# Mutating a helical minibinder against a BLUF domain protein

The target is a BLUF domain-containing protein from Gammaproteobacteria; BLUF domains are flavin-based blue-light sensors. The site combines a largely hydrophobic sheet face, edged with charged residues, and neighbouring loops and helices.

Target sequence: MIELIYVSKAQSRFSEAELKAMLVQFRKNNKSKGITGLMLYDGYGTFIQVLEGDKQKVQSLYQLISKDPRHTRVNLLGESQIDKRSFPDWKMGFKNLADFPIINLDGYSDFLVQTDRSDYLEQKPSFALELMNYFRKNQATDLDKG

Starting binder, 76 residues in three helices: GFDELEREIEELAEKLEDKVAARIIRFLLREARKIEDSGDKSEDAVEWEADLLRMIALVLPEAIEEQEREIRRLAQ

This is the structural model for those sequences.
Amino acid sequence: MIELIYVSKAQSRFSEAELKAMLVQFRKNNKSKGITGLMLYDGYGTFIQVLEGDKQKVQSLYQLISKDPRHTRVNLLGESQIDKRSFPDWKMGFKNLADFPIINLDGYSDFLVQTDRSDYLEQKPSFALELMNYFRKNQATDLDKG
Amino acid sequence: GFDELEREIEELAEKLEDKVAARIIRFLLREARKIEDSGDKSEDAVEWEADLLRMIALVLPEAIEEQEREIRRLAQ
Repeated sequence: MIELIYVSKAQSRFSEAELKAMLVQFRKNNKSKGITGLMLYDGYGTFIQVLEGDKQKVQSLYQLISKDPRHTRVNLLGESQIDKRSFPDWKMGFKNLADFPIINLDGYSDFLVQTDRSDYLEQKPSFALELMNYFRKNQATDLDKG
Repeated sequence: GFDELEREIEELAEKLEDKVAARIIRFLLREARKIEDSGDKSEDAVEWEADLLRMIALVLPEAIEEQEREIRRLAQ
């Protein structure tokens, strides 16, 4: 059994309705193939997917995705043999990360400064600056307000 | 610049209990490093590197927050 992780970029943002429809399709297909996993979305068309299952079925799914012209990029991040699933009950878990840090850009900087969770961020203010420059460059919705 | 950001991200990822999140972050960082090392300054390469770093910036704070909730639960 393998774990396969990839990153992909779609041509355009997905609406909430489009994301929901896509997840229904992934969950049905994954159930029939014994695939479990997690999908992360940045709100701007970038996806991370973690796929767990039979090597041939997971690899075949990735090859189909990697050749789909609807994606501008598909990059394999890693593939490894696993003994135990990280997401055994999830045909495809989903998190839209855009609803969390991007909406609160100023709060995002405060979150990094409030990394009482990690001393490194409090000692490394350049990290917060590099993230702020990243968001300005990408012109994310909340960065336009900065 | 990038070298300092990479070191900081690696140190934070090393402390994560969520090993899947840590792998995702390290893999994303490796891809961003490849673009940085290539010297490719085309608009497409710059945008893709920024997209990879953006995903790290979204995943890492959530993983840290999740870990903090766990620590509070264990401390009762």

The structures and binding effects described here are all computed, and none is measured.

At the start, the binder meets the target with helices 2 and 3. Each step mutates the working design, meaning the best binder so far, and is compared with it.

## Step 1: Gly1Tyr

Gly1, at the binder's N-terminus, has no lasting contact with the target. The binder with Gly1Tyr is predicted to underperform the working design, so glycine stays. The tyrosine finds no steady partner either, and the contacts do not explain the loss.

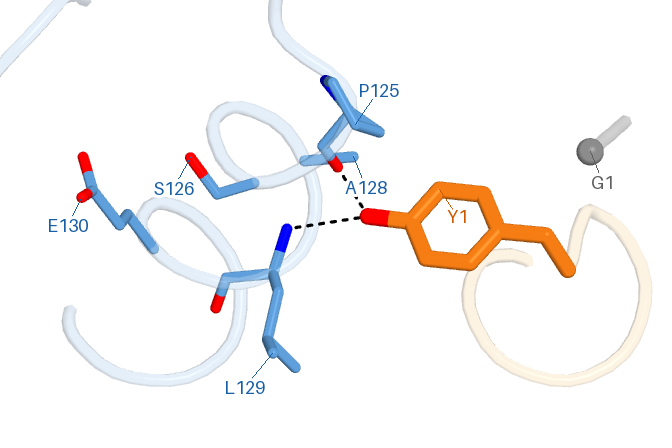
Gly1Tyr near target Pro125, Ser126 and Leu129, with the old residue in gray, the new one in orange and target residues in blue. Here and below, any dashes link polar atoms that lie close in one sampled model; the text follows the consensus of the predictions, so the two can differ.

## Step 2: Phe27Val

Phe27, on helix 2, lies against target Ile5, Leu77 and Gly78. Introducing Phe27Val should weaken binding, and it is dropped. Valine loses Gly78, the binder shifts, and its Ile24 leaves target Ile5. The short, branched side chain probably covers this patch of sheet poorly.

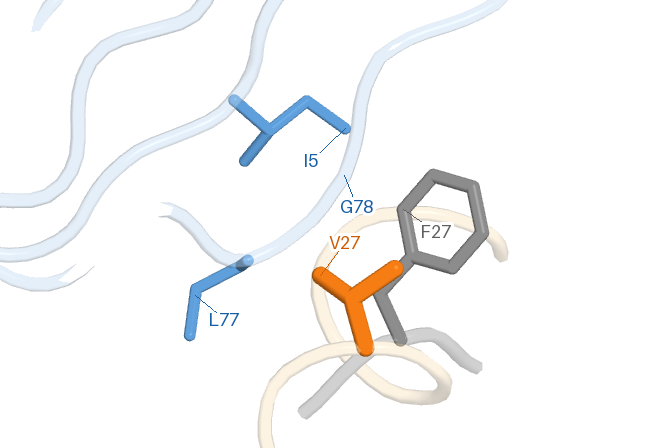
Phe27Val with target Ile5, Leu77 and Gly78.

## Step 3: Lys15Ile and Glu68Ala

Neither Lys15 on helix 1 nor Glu68 on helix 3 holds a steady target contact. In a word, the prediction is neutral, and the pair is not kept. The binder moves, but neither replacement engages the target, which may be why little changes.

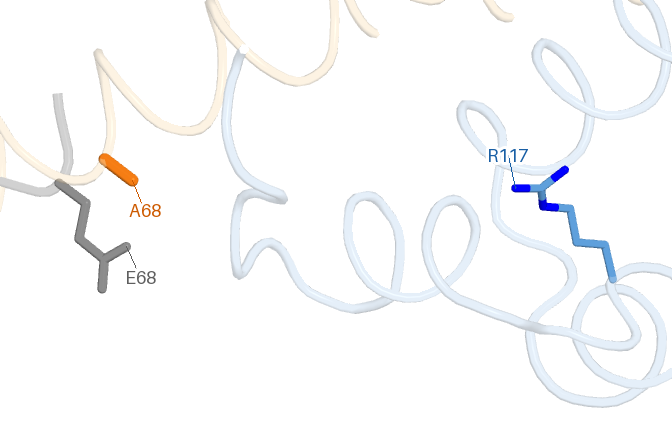
Glu68Ala with target Arg117.

## Step 4: Leu58Ala and Glu68Ala

Leu58, on helix 3, nestles among target Asp42, Leu97 and Ile102, while Glu68 has no regular partner. The computed verdict is strongly detrimental, and the variant is discarded. It cannot be placed reliably on the target. Since Glu68Ala is tolerated in step 3, lost hydrophobic packing at Leu58 is the likelier cause.

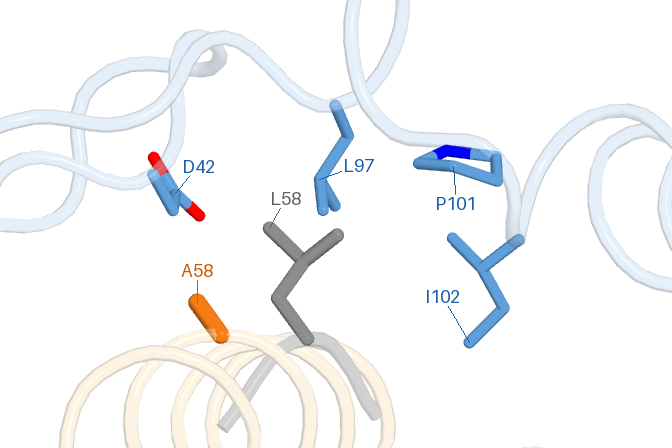
Leu58Ala with target Asp42, Leu97, Pro101 and Ile102.

## Step 5: Ala57Phe and Val59Ile

On helix 3, Ala57 touches target Leu131 and hydrogen-bonds through its backbone to target Tyr108; Val59 only grazes target Leu40 and Leu97. The double mutant is predicted to outbind the working design and takes its place.

Phe57 now reaches target Ile102, Tyr108, Phe111 and Phe135, and Ile59 rests on target Leu40. The binder also repositions, bringing helix 1 into play: its Phe2 meets target Ser118, and its Leu5 meets target Leu121 and Leu131. The larger side chains plausibly fill underused hydrophobic space, with the ring suiting an aromatic cluster, although the credit cannot be divided between the mutations.

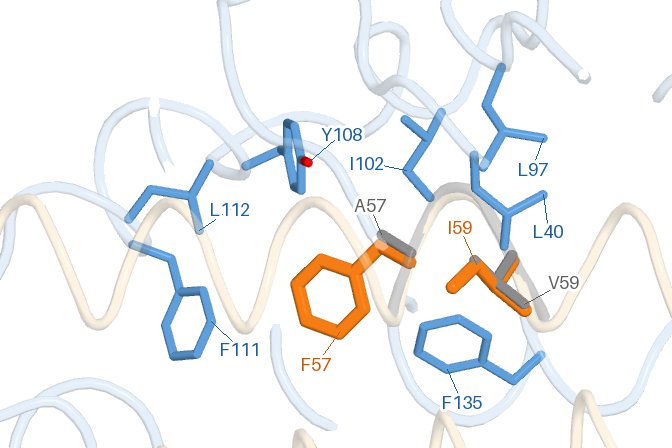
Ala57Phe and Val59Ile with target Leu40, Ile102, Tyr108, Phe111 and Phe135, the old binder laid onto the new pose.

## Step 6: Phe27Met and Glu49Arg

Phe27 still covers target Ile5, Leu77 and Gly78, and Glu49 on helix 3 forms a salt bridge with target Arg117. Adding both mutations should leave binding about the same, so neither is retained. Methionine gives up Gly78, while Arg49 pairs with target Glu122 in a shifted pose. That alternative partner may make the charge reversal tolerable.

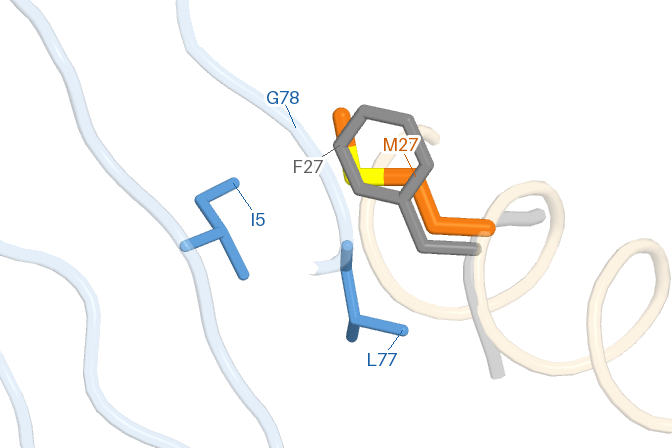
Phe27Met in the double mutant, with target Ile5, Leu77 and Gly78.

## Step 7: Phe27Met

Here only Phe27, the ring over target Ile5, Leu77 and Gly78, is replaced. I would sum up the prediction as worse, and phenylalanine stays. Methionine again keeps Ile5 and Leu77, but a flexible chain may fit them less well. The comparison hints that Glu49Arg offsets this cost in step 6.

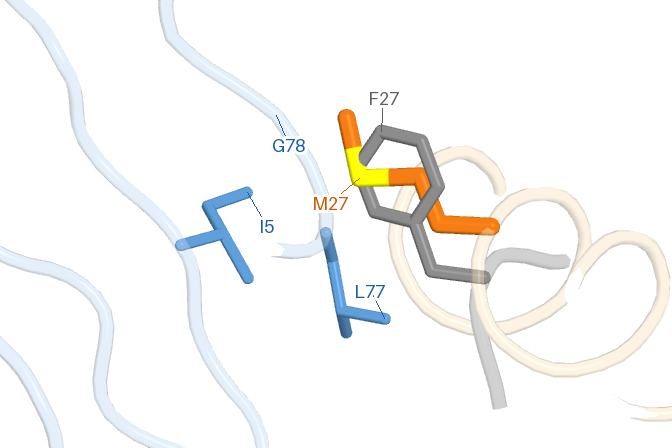
Phe27Met alone, with target Ile5, Leu77 and Gly78.

## Step 8: Arg54Trp

Arg54, on helix 3, makes a salt bridge with target Asp42 and leans on target Tyr44. The modelled effect is severely detrimental, and the mutation is rejected. Tryptophan merely brushes Asp42, the binder shifts, and helix 1 loses contacts. This acidic spot seems to need a positive partner, which aromatic bulk cannot replace.

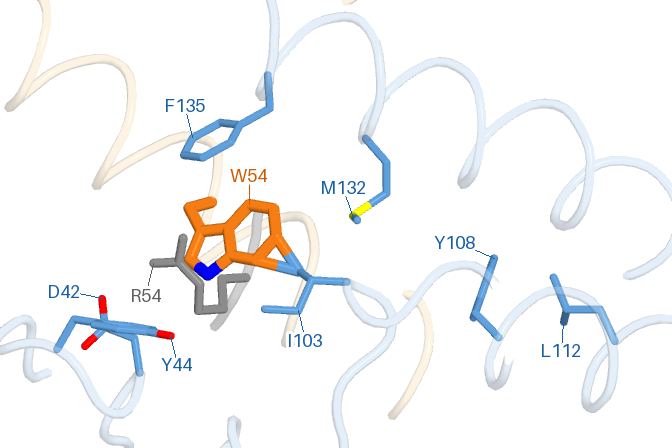
Arg54Trp with target Asp42, Tyr44, Tyr108 and Leu112.

## Step 9: Glu62Val and Glu65Ile

On helix 3, Glu62 pairs with target Lys95 and contacts target Phe100, which Glu65 just reaches. This variant is expected to match the working design and is set aside. In an altered pose, Val62 sits against target Leu97 and Phe100, and Ile65 against target Leu143. New hydrophobic contact may roughly repay the lost salt bridge.

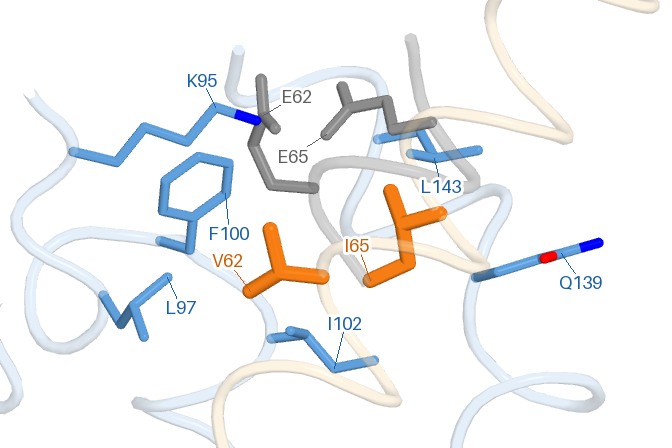
Glu62Val and Glu65Ile with target Lys95, Leu97, Phe100 and Leu143.

## Step 10: Phe27Leu and Glu68Ala

Phe27 spans target Ile5, Leu77 and Gly78, and Glu68 by now touches target Asn138. Together these mutations should make little difference to binding, and the working design stands. Ala68 loses its contact, while Leu27 keeps Ile5 and Leu77. Missing Gly78 is therefore not always costly; leucine may fit the remaining patch better than valine or methionine, though it is not tested alone.

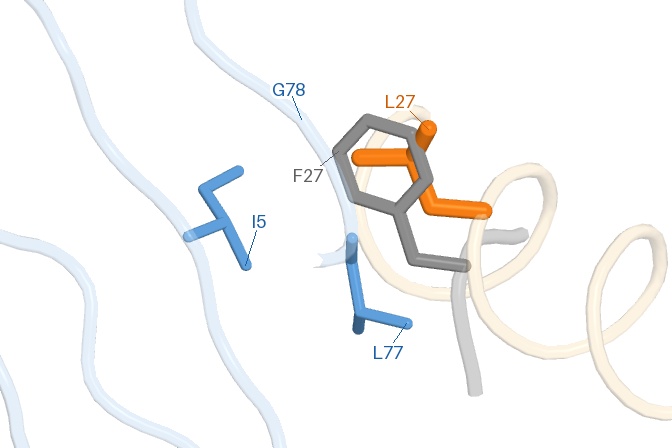
Phe27Leu with target Ile5, Leu77 and Gly78.

## Step 11: Ile24Ala and Lys41Tyr

Ile24, on helix 2, sits on target Ile5, Ile48 and Val50, while the loop residue Lys41 touches target Thr115. Put briefly, the prediction is far worse, and both mutations are dropped. No dependable bound arrangement emerges. I suspect alanine leaves a hydrophobic gap over the sheet, but the tyrosine could contribute too.

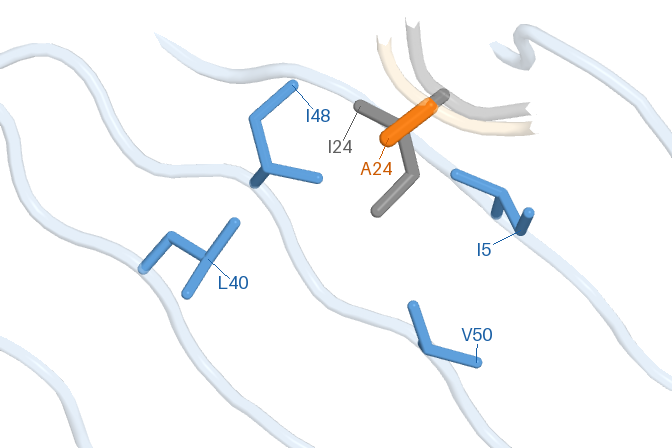
Ile24Ala with target Ile5, Leu40, Ile48 and Val50, the variant laid onto the earlier design's pose.

## Step 12: Pro61Gly

Pro61 lies within helix 3, against target Tyr134 and Phe135. The computed verdict is beneficial, and Pro61Gly joins the working design. Glycine itself only skims target Phe100 and Phe135. However, binder Met55, Phe57 and Glu62 gain contacts with target Tyr41, Leu131 and Leu97 respectively, while binder Leu5 and Glu49 lose some packing. Removing the rigid proline may let the helix settle more comfortably.

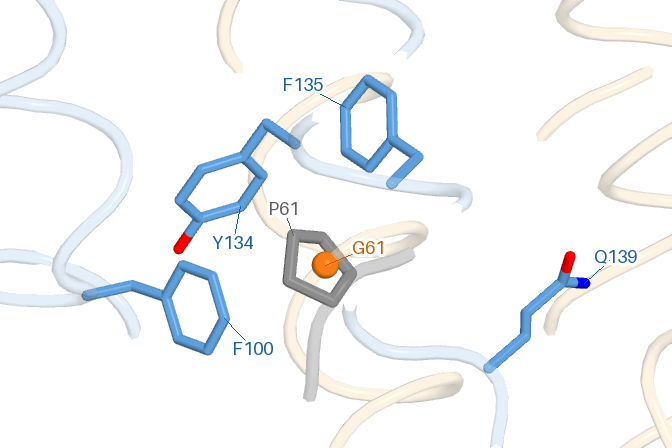
Pro61Gly with target Phe100, Tyr134, Phe135 and Gln139.

## Step 13: Glu65Ile

Glu65 now rests against target Phe100. The binder with Glu65Ile is predicted to fall short of the working design, so glutamate remains. Isoleucine touches the same ring, and the distant contact between binder Lys41 and target Thr115 loses its packing. The local contacts offer no clear explanation.

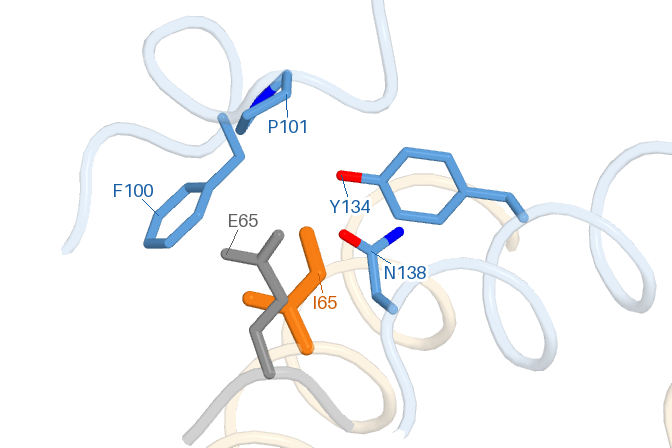
Glu65Ile with target Phe100, Pro101, Tyr134 and Asn138.

## Step 14: Phe2Ala and Asp51Leu

Phe2, on helix 1, hydrogen-bonds through its backbone to target Ser118. Asp51, on helix 3, forms a salt bridge with target Lys9 but lies near the like-charged target Asp42. Making both mutations should weaken binding greatly, and neither is kept. The variant has no trustworthy placement. Losing the salt bridge may outweigh any relief of repulsion, though removal of the Phe2 ring could also matter.

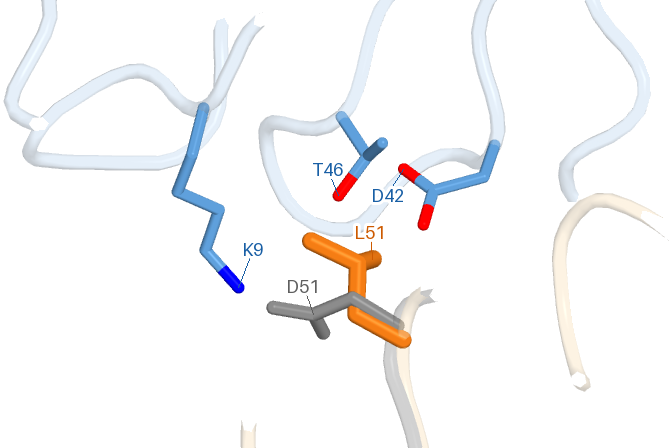
Asp51Leu with target Lys9, Asp42 and Thr46, the variant laid onto the earlier design's pose.

## Step 15: Arg30Ile

Arg30, on helix 2, donates a hydrogen bond to the backbone of target Leu77. My word for the predicted effect is neutral, and arginine stays. Isoleucine makes no persistent contact, suggesting that this hydrogen bond adds little, perhaps because water can replace it.

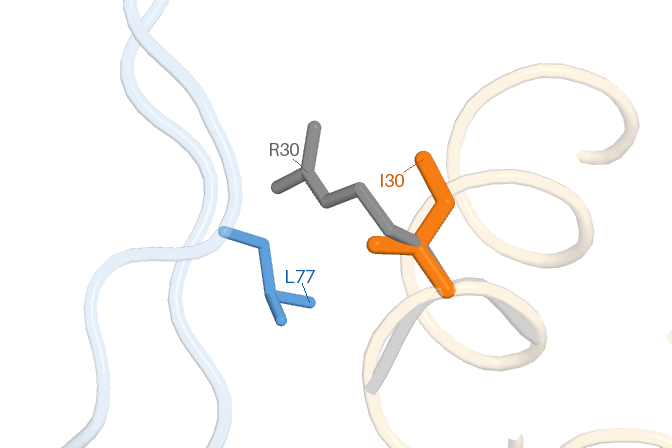
Arg30Ile with target Leu77.

## Step 16: Gly1Ser and Ala50Tyr

Gly1 lightly touches target Ser118, Leu121 and Glu122, and Ala50 on helix 3 just reaches target Leu112 and Arg117. The pair is modelled as detrimental and is left behind. Ser1 has no stable partner, while Tyr50 contacts target Phe111 and Tyr120 and hydrogen-bonds to the Phe111 backbone. The binder shifts, gaining some helix 1 contacts but losing interactions with target Ser118, Leu121 and Thr115. Accommodating the ring may cost more than it earns, although the serine's role is unresolved.

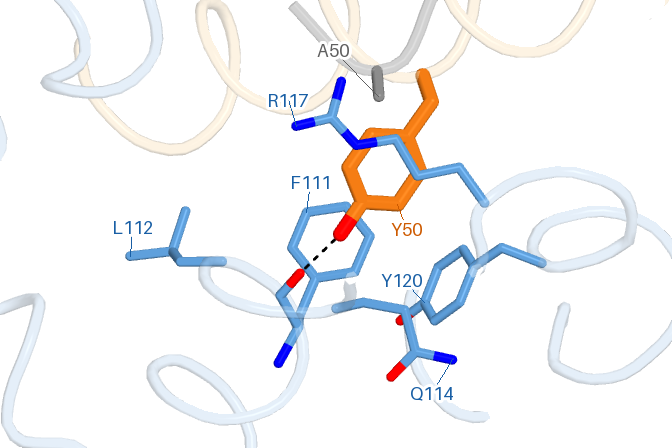
Ala50Tyr with target Phe111, Leu112, Arg117 and Tyr120.

## Step 17: Ile24Met

Ile24 occupies the patch formed by target Ile5, Ile48 and Val50. The binder with Ile24Met is predicted to match the working design, which is retained. Methionine preserves those contacts and adds target Leu40, so hydrophobic bulk probably matters more here than exact shape.

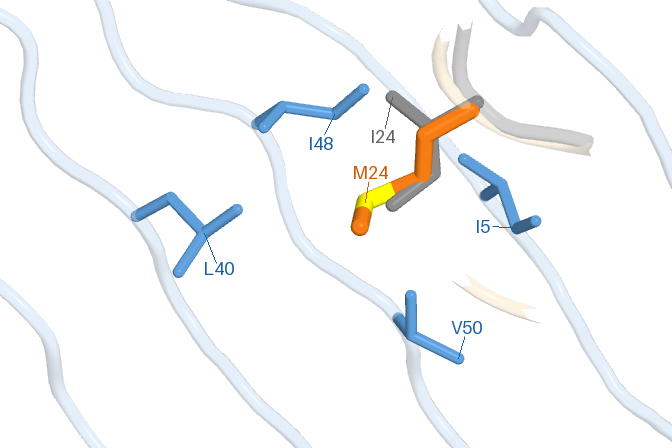
Ile24Met with target Ile5, Leu40, Ile48 and Val50.

## The design with Ala57Phe, Val59Ile and Pro61Gly

The best design carries these three mutations. It is predicted to bind far better than the start, with a confidently modelled interface.

Final sequence: GFDELEREIEELAEKLEDKVAARIIRFLLREARKIEDSGDKSEDAVEWEADLLRMIFLILGEAIEEQEREIRRLAQ

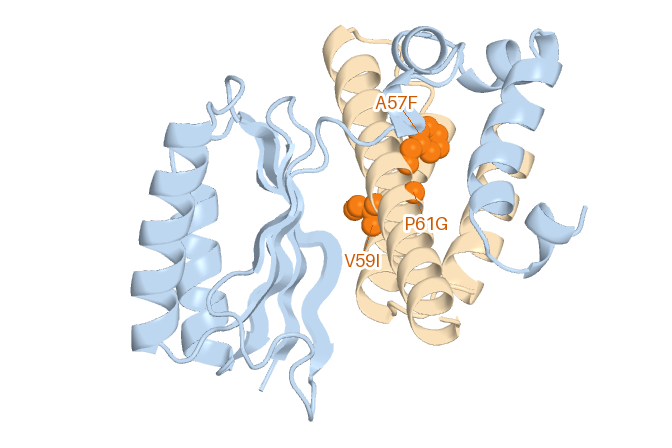
The final complex, target in pale blue and binder in pale orange, with Ala57Phe, Val59Ile and Pro61Gly marked as orange spheres.

## What this target wants from a binder

The predictions favor substantial hydrophobic side chains over the target's sheet: isoleucine or methionine at binder position 24, and phenylalanine, or possibly leucine, at 27. Binder Leu28, Trp48 and Met55 also cover this face but are untested. On helix 3, the favored combination is Phe57 in the target's aromatic cluster, Leu58 against target Leu97 and Ile59 against target Leu40, with glycine preferred to proline at 61.

Among charges, the clearest preference is binder Arg54 opposite target Asp42, and probably binder Asp51 opposite target Lys9. The polar contacts of binder Arg30, Glu49 and Glu62 look more negotiable.

The predictions argue against valine or methionine alone at 27, tryptophan at 54, tyrosine at 1 and isoleucine alone at 65. Paired mutations also caution against alanine at 24 or 58, leucine at 51 and tyrosine at 50. Added bulk appears most useful where it fills hydrophobic space while preserving the central salt bridges.